# Fitting a Helical Minibinder to a Putative Pre-16S rRNA Nuclease

The target is a putative pre-16S rRNA nuclease from the Bacteroidota/Chlorobiota group of bacteria. The binding site spans a short strand, neighboring helices and several loops, with a mix of nonpolar and charged side chains.

Target sequence: MEEKRVLGIDFGTRRIGLALSDPLRILATAHSILENNADMWQKLVGIIRRENVDLAVVGMPLTLKGERGSKAEEVQRFVEVLKQRVSIEVVYWDERFTTMIAERYRLASGIGRKARRTSKHELDAVAAAILLQGFLDRTKNSLSC

The binder has 63 residues and forms two helices joined by a loop.

Starting binder: HRELERFARLAAHARRQKDLANRMFGNSDSGAGQAYAEFMRRRYRLINRRYLRILARVRREQQ

Predicted complex (target, then binder):
Amino acid sequence: MEEKRVLGIDFGTRRIGLALSDPLRILATAHSILENNADMWQKLVGIIRRENVDLAVVGMPLTLKGERGSKAEEVQRFVEVLKQRVSIEVVYWDERFTTMIAERYRLASGIGRKARRTSKHELDAVAAAILLQGFLDRTKNSLSC
Amino acid sequence: HRELERFARLAAHARRQKDLANRMFGNSDSGAGQAYAEFMRRRYRLINRRYLRILARVRREQQ
Repeated sequence: MEEKRVLGIDFGTRRIGLALSDPLRILATAHSILENNADMWQKLVGIIRRENVDLAVVGMPLTLKGERGSKAEEVQRFVEVLKQRVSIEVVYWDERFTTMIAERYRLASGIGRKARRTSKHELDAVAAAILLQGFLDRTKNSLSC
Repeated sequence: HRELERFARLAAHARRQKDLANRMFGNSDSGAGQAYAEFMRRRYRLINRRYLRILARVRREQQ
């Protein structure tokens, strides 16, 4: 029970990107991508149980004014079902911070979000990892300690 | 001993994940993939340094 992991979730209407922390909640890594279909819930719940997850960090798409629009409503419905299927805590994480972090990595690599010819599946899991790492860094100061 | 074992596992995990990211994205046309691989390499170095500091501390205490 003491070595529980955090799951990062980048929800999309077609695909869901997943990232997983280590048990010390220091490092977020890209985990997998699920198709958002009928089988998704069984697979997601399986991952949560198998990986010993007790907290999910879900990206919350906000408008520039910080308001929740229709995309945010889809995320909220997803979280409502998630909480019905497993007993874990869920925290929303502002995707605007994730975008800033992703932009920093884009500039370091010299290329944008343009991943058109490479697998989009890989990039969805990477987005989840960036989201989760931002959460871990802000809440734990994990690598500073 | 608990902290040392936990960080040994974390360092090993970080190494495997950095190696995986390099294999999957090291020659990728995707700038996001390459940036992630670089990010994972940097995270591994930081984690491994912390692991080595913990190891040194434990060894001094046990002499």

Both the structures and the changes in binding described here are computed, and none has been checked by experiment. Each candidate is built on and compared with the reference, meaning the best design so far. All edits are to the binder.

## The helices facing the target

Q: On the binder's second helix, Tyr36 rests against target Val126. What does Tyr36Lys do?

A: The candidate ranks far worse, and the model cannot place it reliably. A flexible, charged lysine is probably a poor substitute for an aromatic ring beside a nonpolar valine.

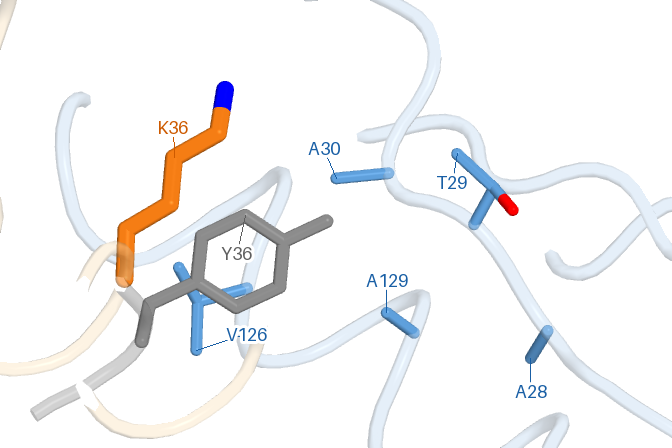
Tyr36Lys, with the old side chain in gray, the new one in orange, and target residues including Ala30, Val126 and Ala129 in blue. The close-ups each come from a single predicted structure, whose polar contacts are dashed; some don't hold up in repeat predictions, and the text doesn't count them.

Q: Arg6, on the binder's first helix, forms a salt bridge with target Glu3 and touches target Leu24. How does Arg6Gln fare?

A: Predicted affinity rises, and this candidate becomes the reference. Gln6 keeps the Leu24 contact and gives up the salt bridge. That charge pair appears dispensable, though the contacts do not explain the gain.

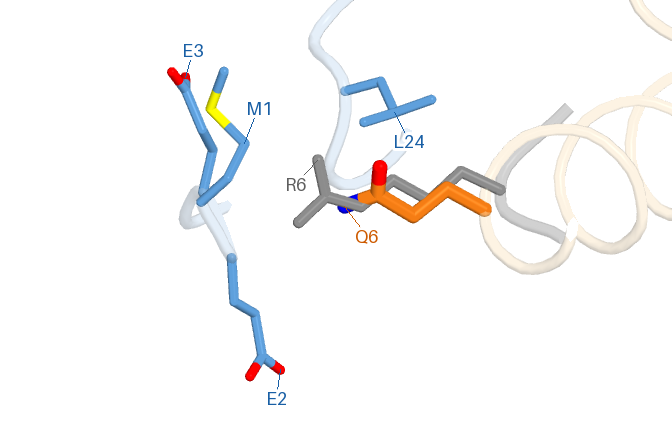
Arg6Gln beside target Glu3 and Leu24.

Q: In this reference, binder Tyr36 hydrogen-bonds to the backbone of target Ala30 and touches Val126 and Ala129. Further along the second helix, Ile47 meets target Ile26 and Leu27. What about Tyr36Val/Ile47Met?

A: It scores far below the reference, with no dependable binding arrangement. Valine lacks tyrosine's reach and hydroxyl, a plausible cause, but the pair leaves the effect of Met47 unknown.

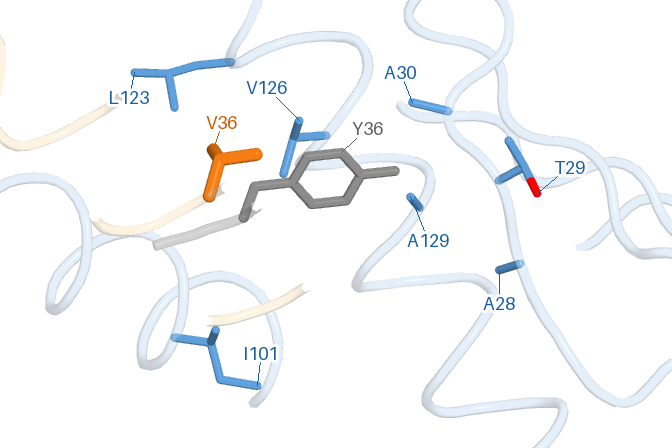
Tyr36Val near target Ala30, Val126 and Ala129.

Q: Binder Phe39, a turn beyond Tyr36, lies against target Ile101 and Gln133. What follows from Phe39Arg?

A: Predicted affinity falls sharply, and the binder's placement becomes uncertain. The likely trouble is putting a charge on a largely nonpolar patch.

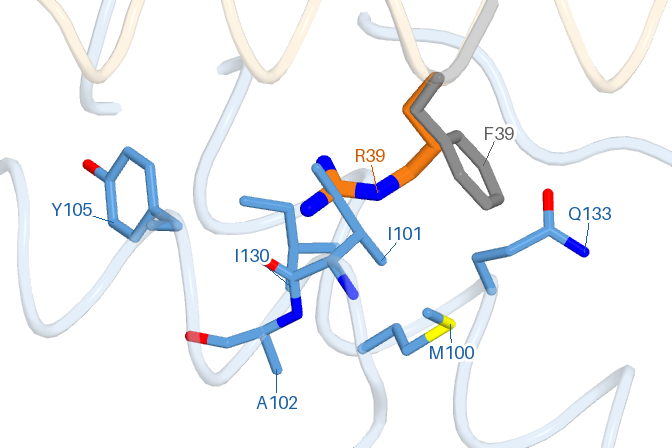
Phe39Arg, overlaid on the reference pose, near target Ile101, Ile130 and Gln133.

Q: What happens with Tyr36Ala alone, at the residue that engages target Ala30, Val126 and Ala129?

A: By the model, this candidate is far less likely to bind, and no reliable complex emerges. Alanine adds no charge, which suggests that losing the ring and its hydroxyl is damaging in itself.

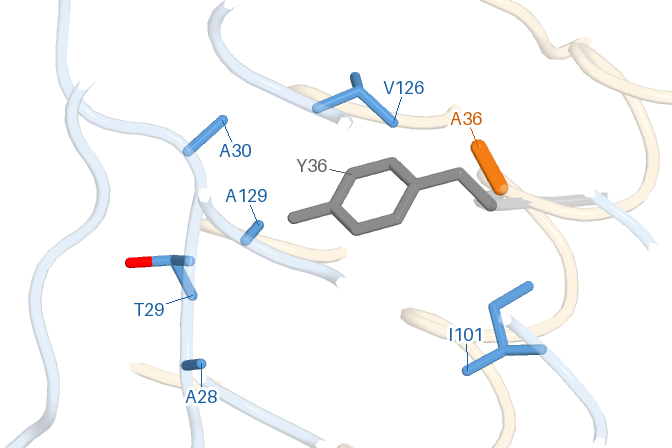
Tyr36Ala, overlaid on the reference pose, with target Ala30, Val126 and Ala129.

Q: Phe25, at the end of the binder's first helix, touches target Glu122 and shares target Val126 with Tyr36. How does Phe25Trp/Tyr36Asn compare?

A: It ranks far worse. Trp25 keeps only Glu122, and Asn36 only Val126. The binder shifts, separating its Met24, Ala32 and Glu38 from target Glu122, Tyr105 and Arg104, respectively. Asparagine may be too short to reach the Ala30 backbone, although the bulkier tryptophan could also contribute.

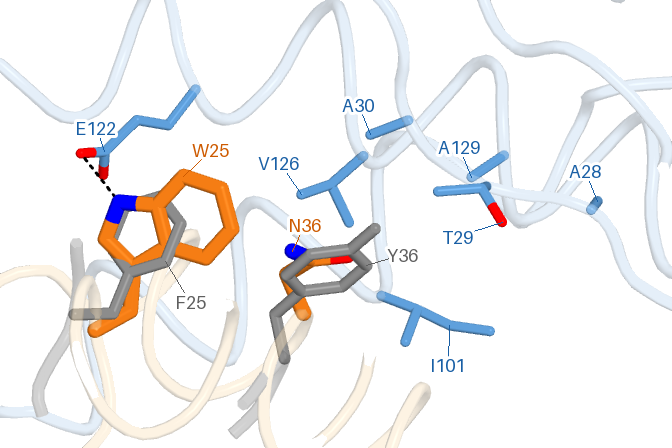
Phe25Trp/Tyr36Asn with target Ala30, Glu122 and Val126.

Q: Binder Phe39 contacts target Ile101 and Gln133, while binder Ile47 contacts target Ile26 and Leu27. What comes of Phe39Asn/Ile47Phe?

A: The pair is predicted to diminish binding greatly, leaving no trustworthy placement. Asparagine may be too polar for its patch, or phenylalanine may crowd the target loop. These effects cannot be separated here.

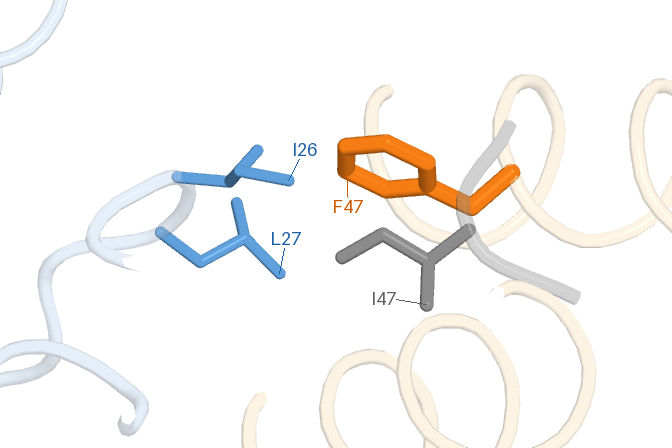
Ile47Phe beside target Ile26 and Leu27.

Q: Binder Met24 touches target Glu122. On the second helix, Arg43 leans on target Leu27 and forms a salt bridge with target Asp137. Where does Met24Arg/Arg43Met land?

A: It scores above the reference, and both edits carry forward. Arg24 has no lasting target partner, while Met43 keeps Leu27 without the salt bridge. The binder shifts so that its Asp29, Ser30 and Tyr36 settle against target Arg116, Leu123 and Ala30, respectively. Meanwhile its Ala32, Glu38 and Phe39 part from target Tyr105, Arg104 and Ile101. Methionine plausibly suits the nonpolar Leu27, but either edit could be responsible.

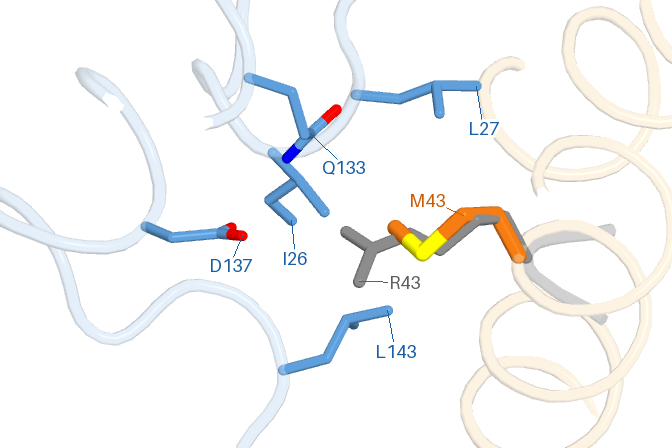
Arg43Met among target Ile26, Leu27, Gln133 and Asp137.

## The central patch and its borders

Q: Arg50, further down the binder's second helix, only grazes target Leu143. Does Arg50Lys matter?

A: The ranking is about the same, so the reference stays. Lys50 brushes target Ser144, and binder Asp29 stops resting against target Arg116. Trading one positive side chain for another probably changes little at this edge.

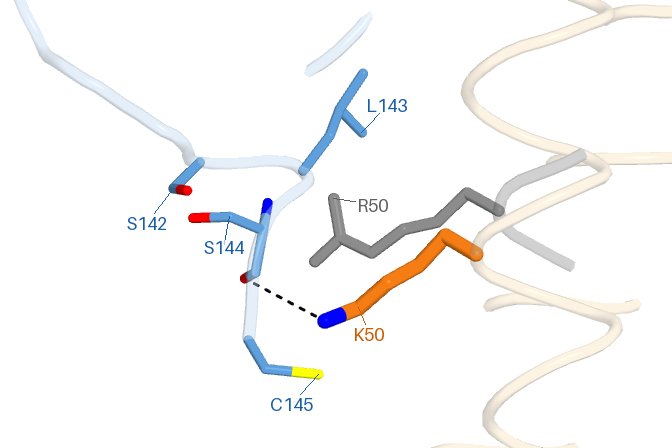
Arg50Lys near target Leu143 and Ser144.

Q: Met40, in the middle of the same helix, sits against target Leu27. What is the effect of Met40Phe?

A: Predicted affinity falls steeply. Phe40 touches target Leu27 and Thr29, and binder Leu10 and Phe39 pick up target Leu24 and Leu27, respectively. However, binder Asp29, Ser30 and Tyr36 lose their packing with target Arg116, Leu123 and Ala30. The rigid ring may disturb the fit around Tyr36, even as it makes new contacts of its own.

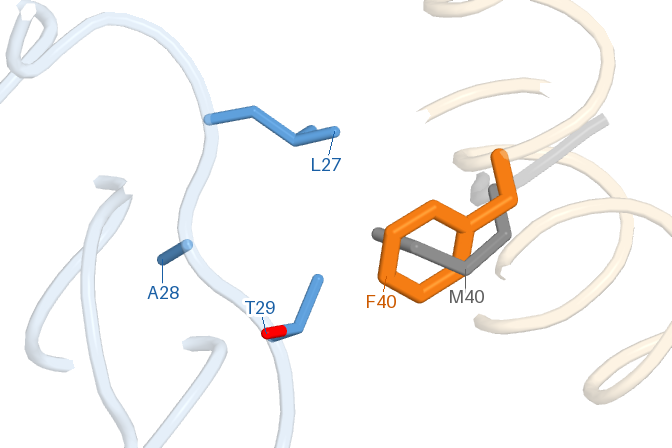
Met40Phe beside target Leu27, Ala28 and Thr29.

Q: Ser28, in the binder's loop, has no consistent target partner in the reference. What does Ser28Tyr bring?

A: It scores about level and is not kept. Tyrosine finds no stable partner either. Binder Asp29 and Ser30 lose their packing with target Arg116 and Leu123, which suggests that those contacts contribute little.

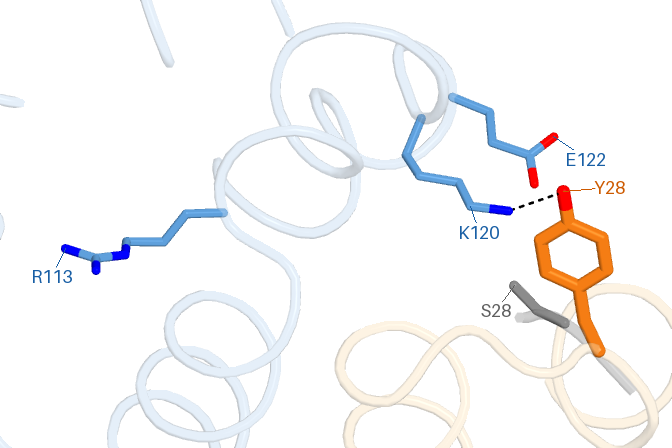
Ser28Tyr with target Arg113, Lys120 and Glu122.

Q: Gly31 begins the binder's second helix, in faint contact with target Arg106 and Ile111. How does Gly31Pro rank?

A: It roughly ties with the reference, which stays in place. Pro31 rests on Ile111. Proline is often tolerated at the start of a helix, where its missing backbone hydrogen is not needed, and that may apply here.

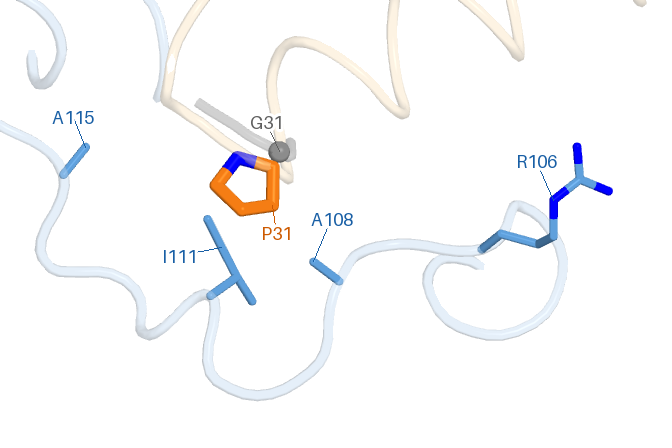
Gly31Pro near target Arg106 and Ile111.

Q: Binder Phe25 now touches target Val126, and binder Tyr36 still engages target Ala30, Val126 and Ala129. What about Phe25Tyr/Tyr36Val?

A: This candidate ranks far worse, and its bound position is unresolved. The added hydroxyl at position 25 is not tested alone, but the result matches the other replacements of Tyr36.

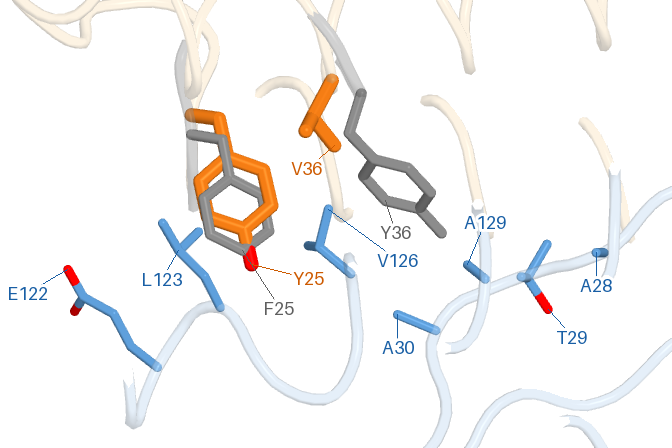
Phe25Tyr/Tyr36Val, overlaid on the reference pose, with target Ala30, Glu122, Val126 and Ala129.

Q: Binder Phe39 now lies against target Tyr105 and Gln133. What does Phe39Met do?

A: The edit is predicted to boost binding and joins the reference. Met39 leaves Tyr105 and contacts target Ala129, Ile130 and Gln133, while binder Met43 gains target Ile26 and Gln133. Unlike arginine or asparagine, methionine keeps this position nonpolar, and it probably follows the target helix more closely than a rigid ring can.

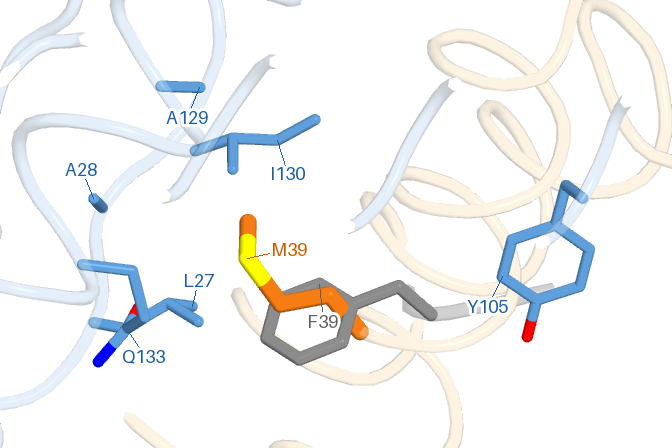
Phe39Met among target Tyr105, Ala129, Ile130 and Gln133.

## The connecting loop and the outer contacts

Q: Binder Gly31 and Arg50 lightly brush target Arg106 and Leu143, respectively. How does Gly31Pro/Arg50Lys fare on this reference?

A: Predicted affinity holds about steady, and neither edit is kept. Pro31 meets Arg106, while Lys50 lies against Leu143 and hydrogen-bonds to the backbone of target Ser144. These peripheral contacts may be too exposed to water to add much.

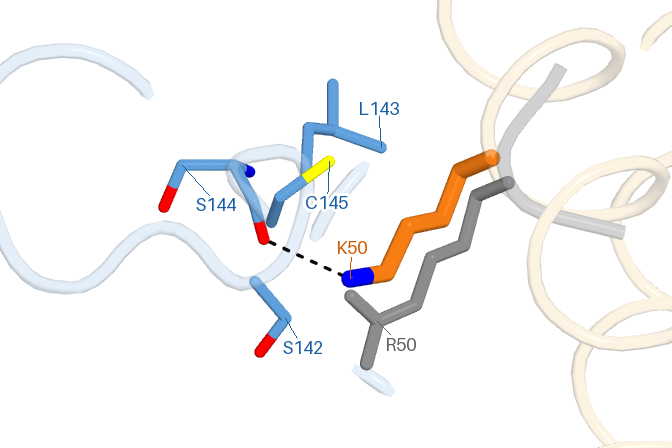
Arg50Lys alongside target Leu143 and Ser144.

Q: Binder Asp29 touches target Arg116 and Arg117, shares a backbone hydrogen bond with Arg116, and hydrogen-bonds to the backbone of target Thr118. Binder Arg50 skims target Leu143. What follows from Asp29Ala/Arg50Asn?

A: The ranking hardly moves, and the reference stands. Ala29 retains only the backbone bond to Arg116, and Asn50 contacts Leu143. A bond between backbones needs no particular side chain, which may explain the tolerance.

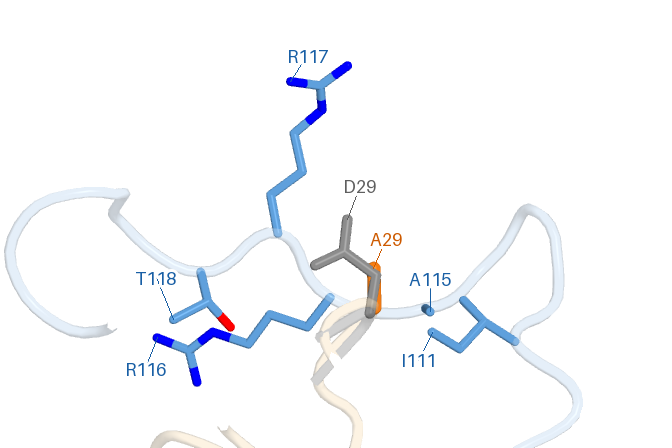
Asp29Ala with target Arg116, Arg117 and Thr118.

Q: Asn27, also in the binder's loop, makes its own backbone-to-backbone hydrogen bond with target Arg116. What happens with Asn27Trp?

A: The candidate is about as likely to bind, by the model, and is not adopted. Trp27 makes no persistent target contact, so this hydrogen bond seems expendable.

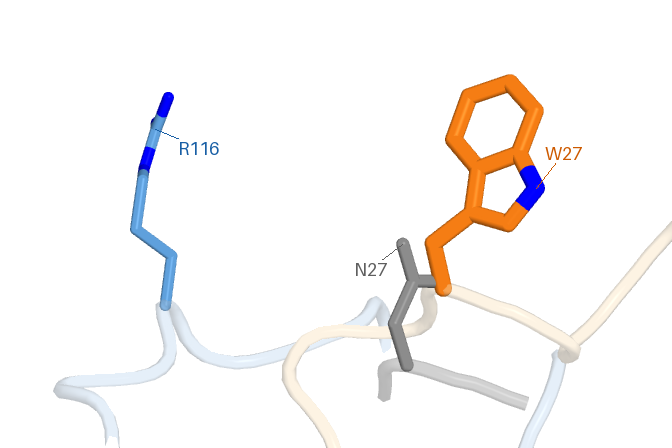
Asn27Trp near target Arg116.

Q: Phe7, on the binder's first helix, covers target Leu24 and Ile26, while binder Asp29 engages target Arg116 through Thr118. How does Phe7Trp/Asp29Asn compare?

A: It scores about the same, leaving the reference unchanged. Trp7 keeps the old partners and adds target Leu143, while Asn29 retains only the backbone bond to Arg116. Both edits may be neutral, or small effects may cancel.

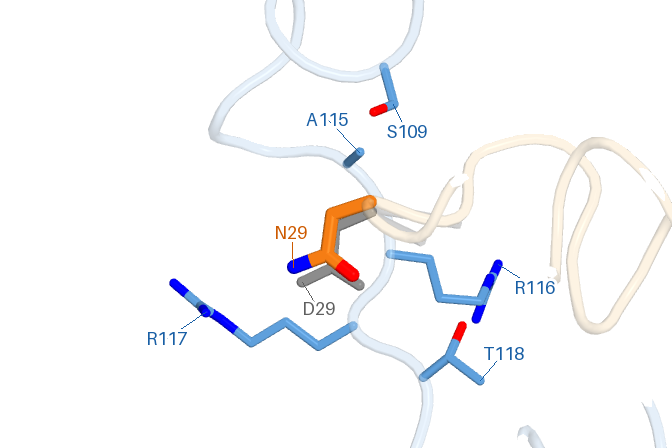
Asp29Asn beside target Arg116, Arg117 and Thr118.

## The whole interface

The best design carries Arg6Gln/Met24Arg/Phe39Met/Arg43Met. It ranks far better than the start, and its interface is predicted with confidence.

Final binder: HRELEQFARLAAHARRQKDLANRRFGNSDSGAGQAYAEMMRRMYRLINRRYLRILARVRREQQ

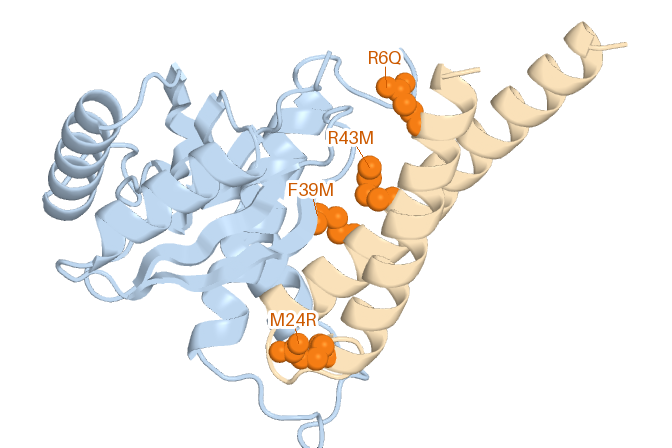
The final complex, with the target in pale blue, the binder in pale orange, and side chains that differ from the start as orange spheres.

Above all, the predictions favor tyrosine at binder position 36, where it lies against target Val126 and Ala129 and hydrogen-bonds to the Ala30 backbone. Every candidate that replaces it ranks far worse.

Nearby, they favor flexible nonpolar side chains: binder Met39 against target Ala129, Ile130 and Gln133, and binder Met40 against target Leu27. Binder Met43 fits this pattern, though it is tested only together with Arg24. Binder Phe7, Leu10 and Ile47 add nonpolar cover around target Ile26, and binder Phe25 flanks target Val126, but no candidate isolates their contributions.

At the edges, the model prefers glutamine to arginine at binder position 6 and is largely indifferent to the edits tried at 27, 28, 29, 31 and 50. The choices it disfavors lie in the center: replacing Tyr36, putting a positive charge (and probably a small polar side chain) at 39, or fitting a phenylalanine ring at 40.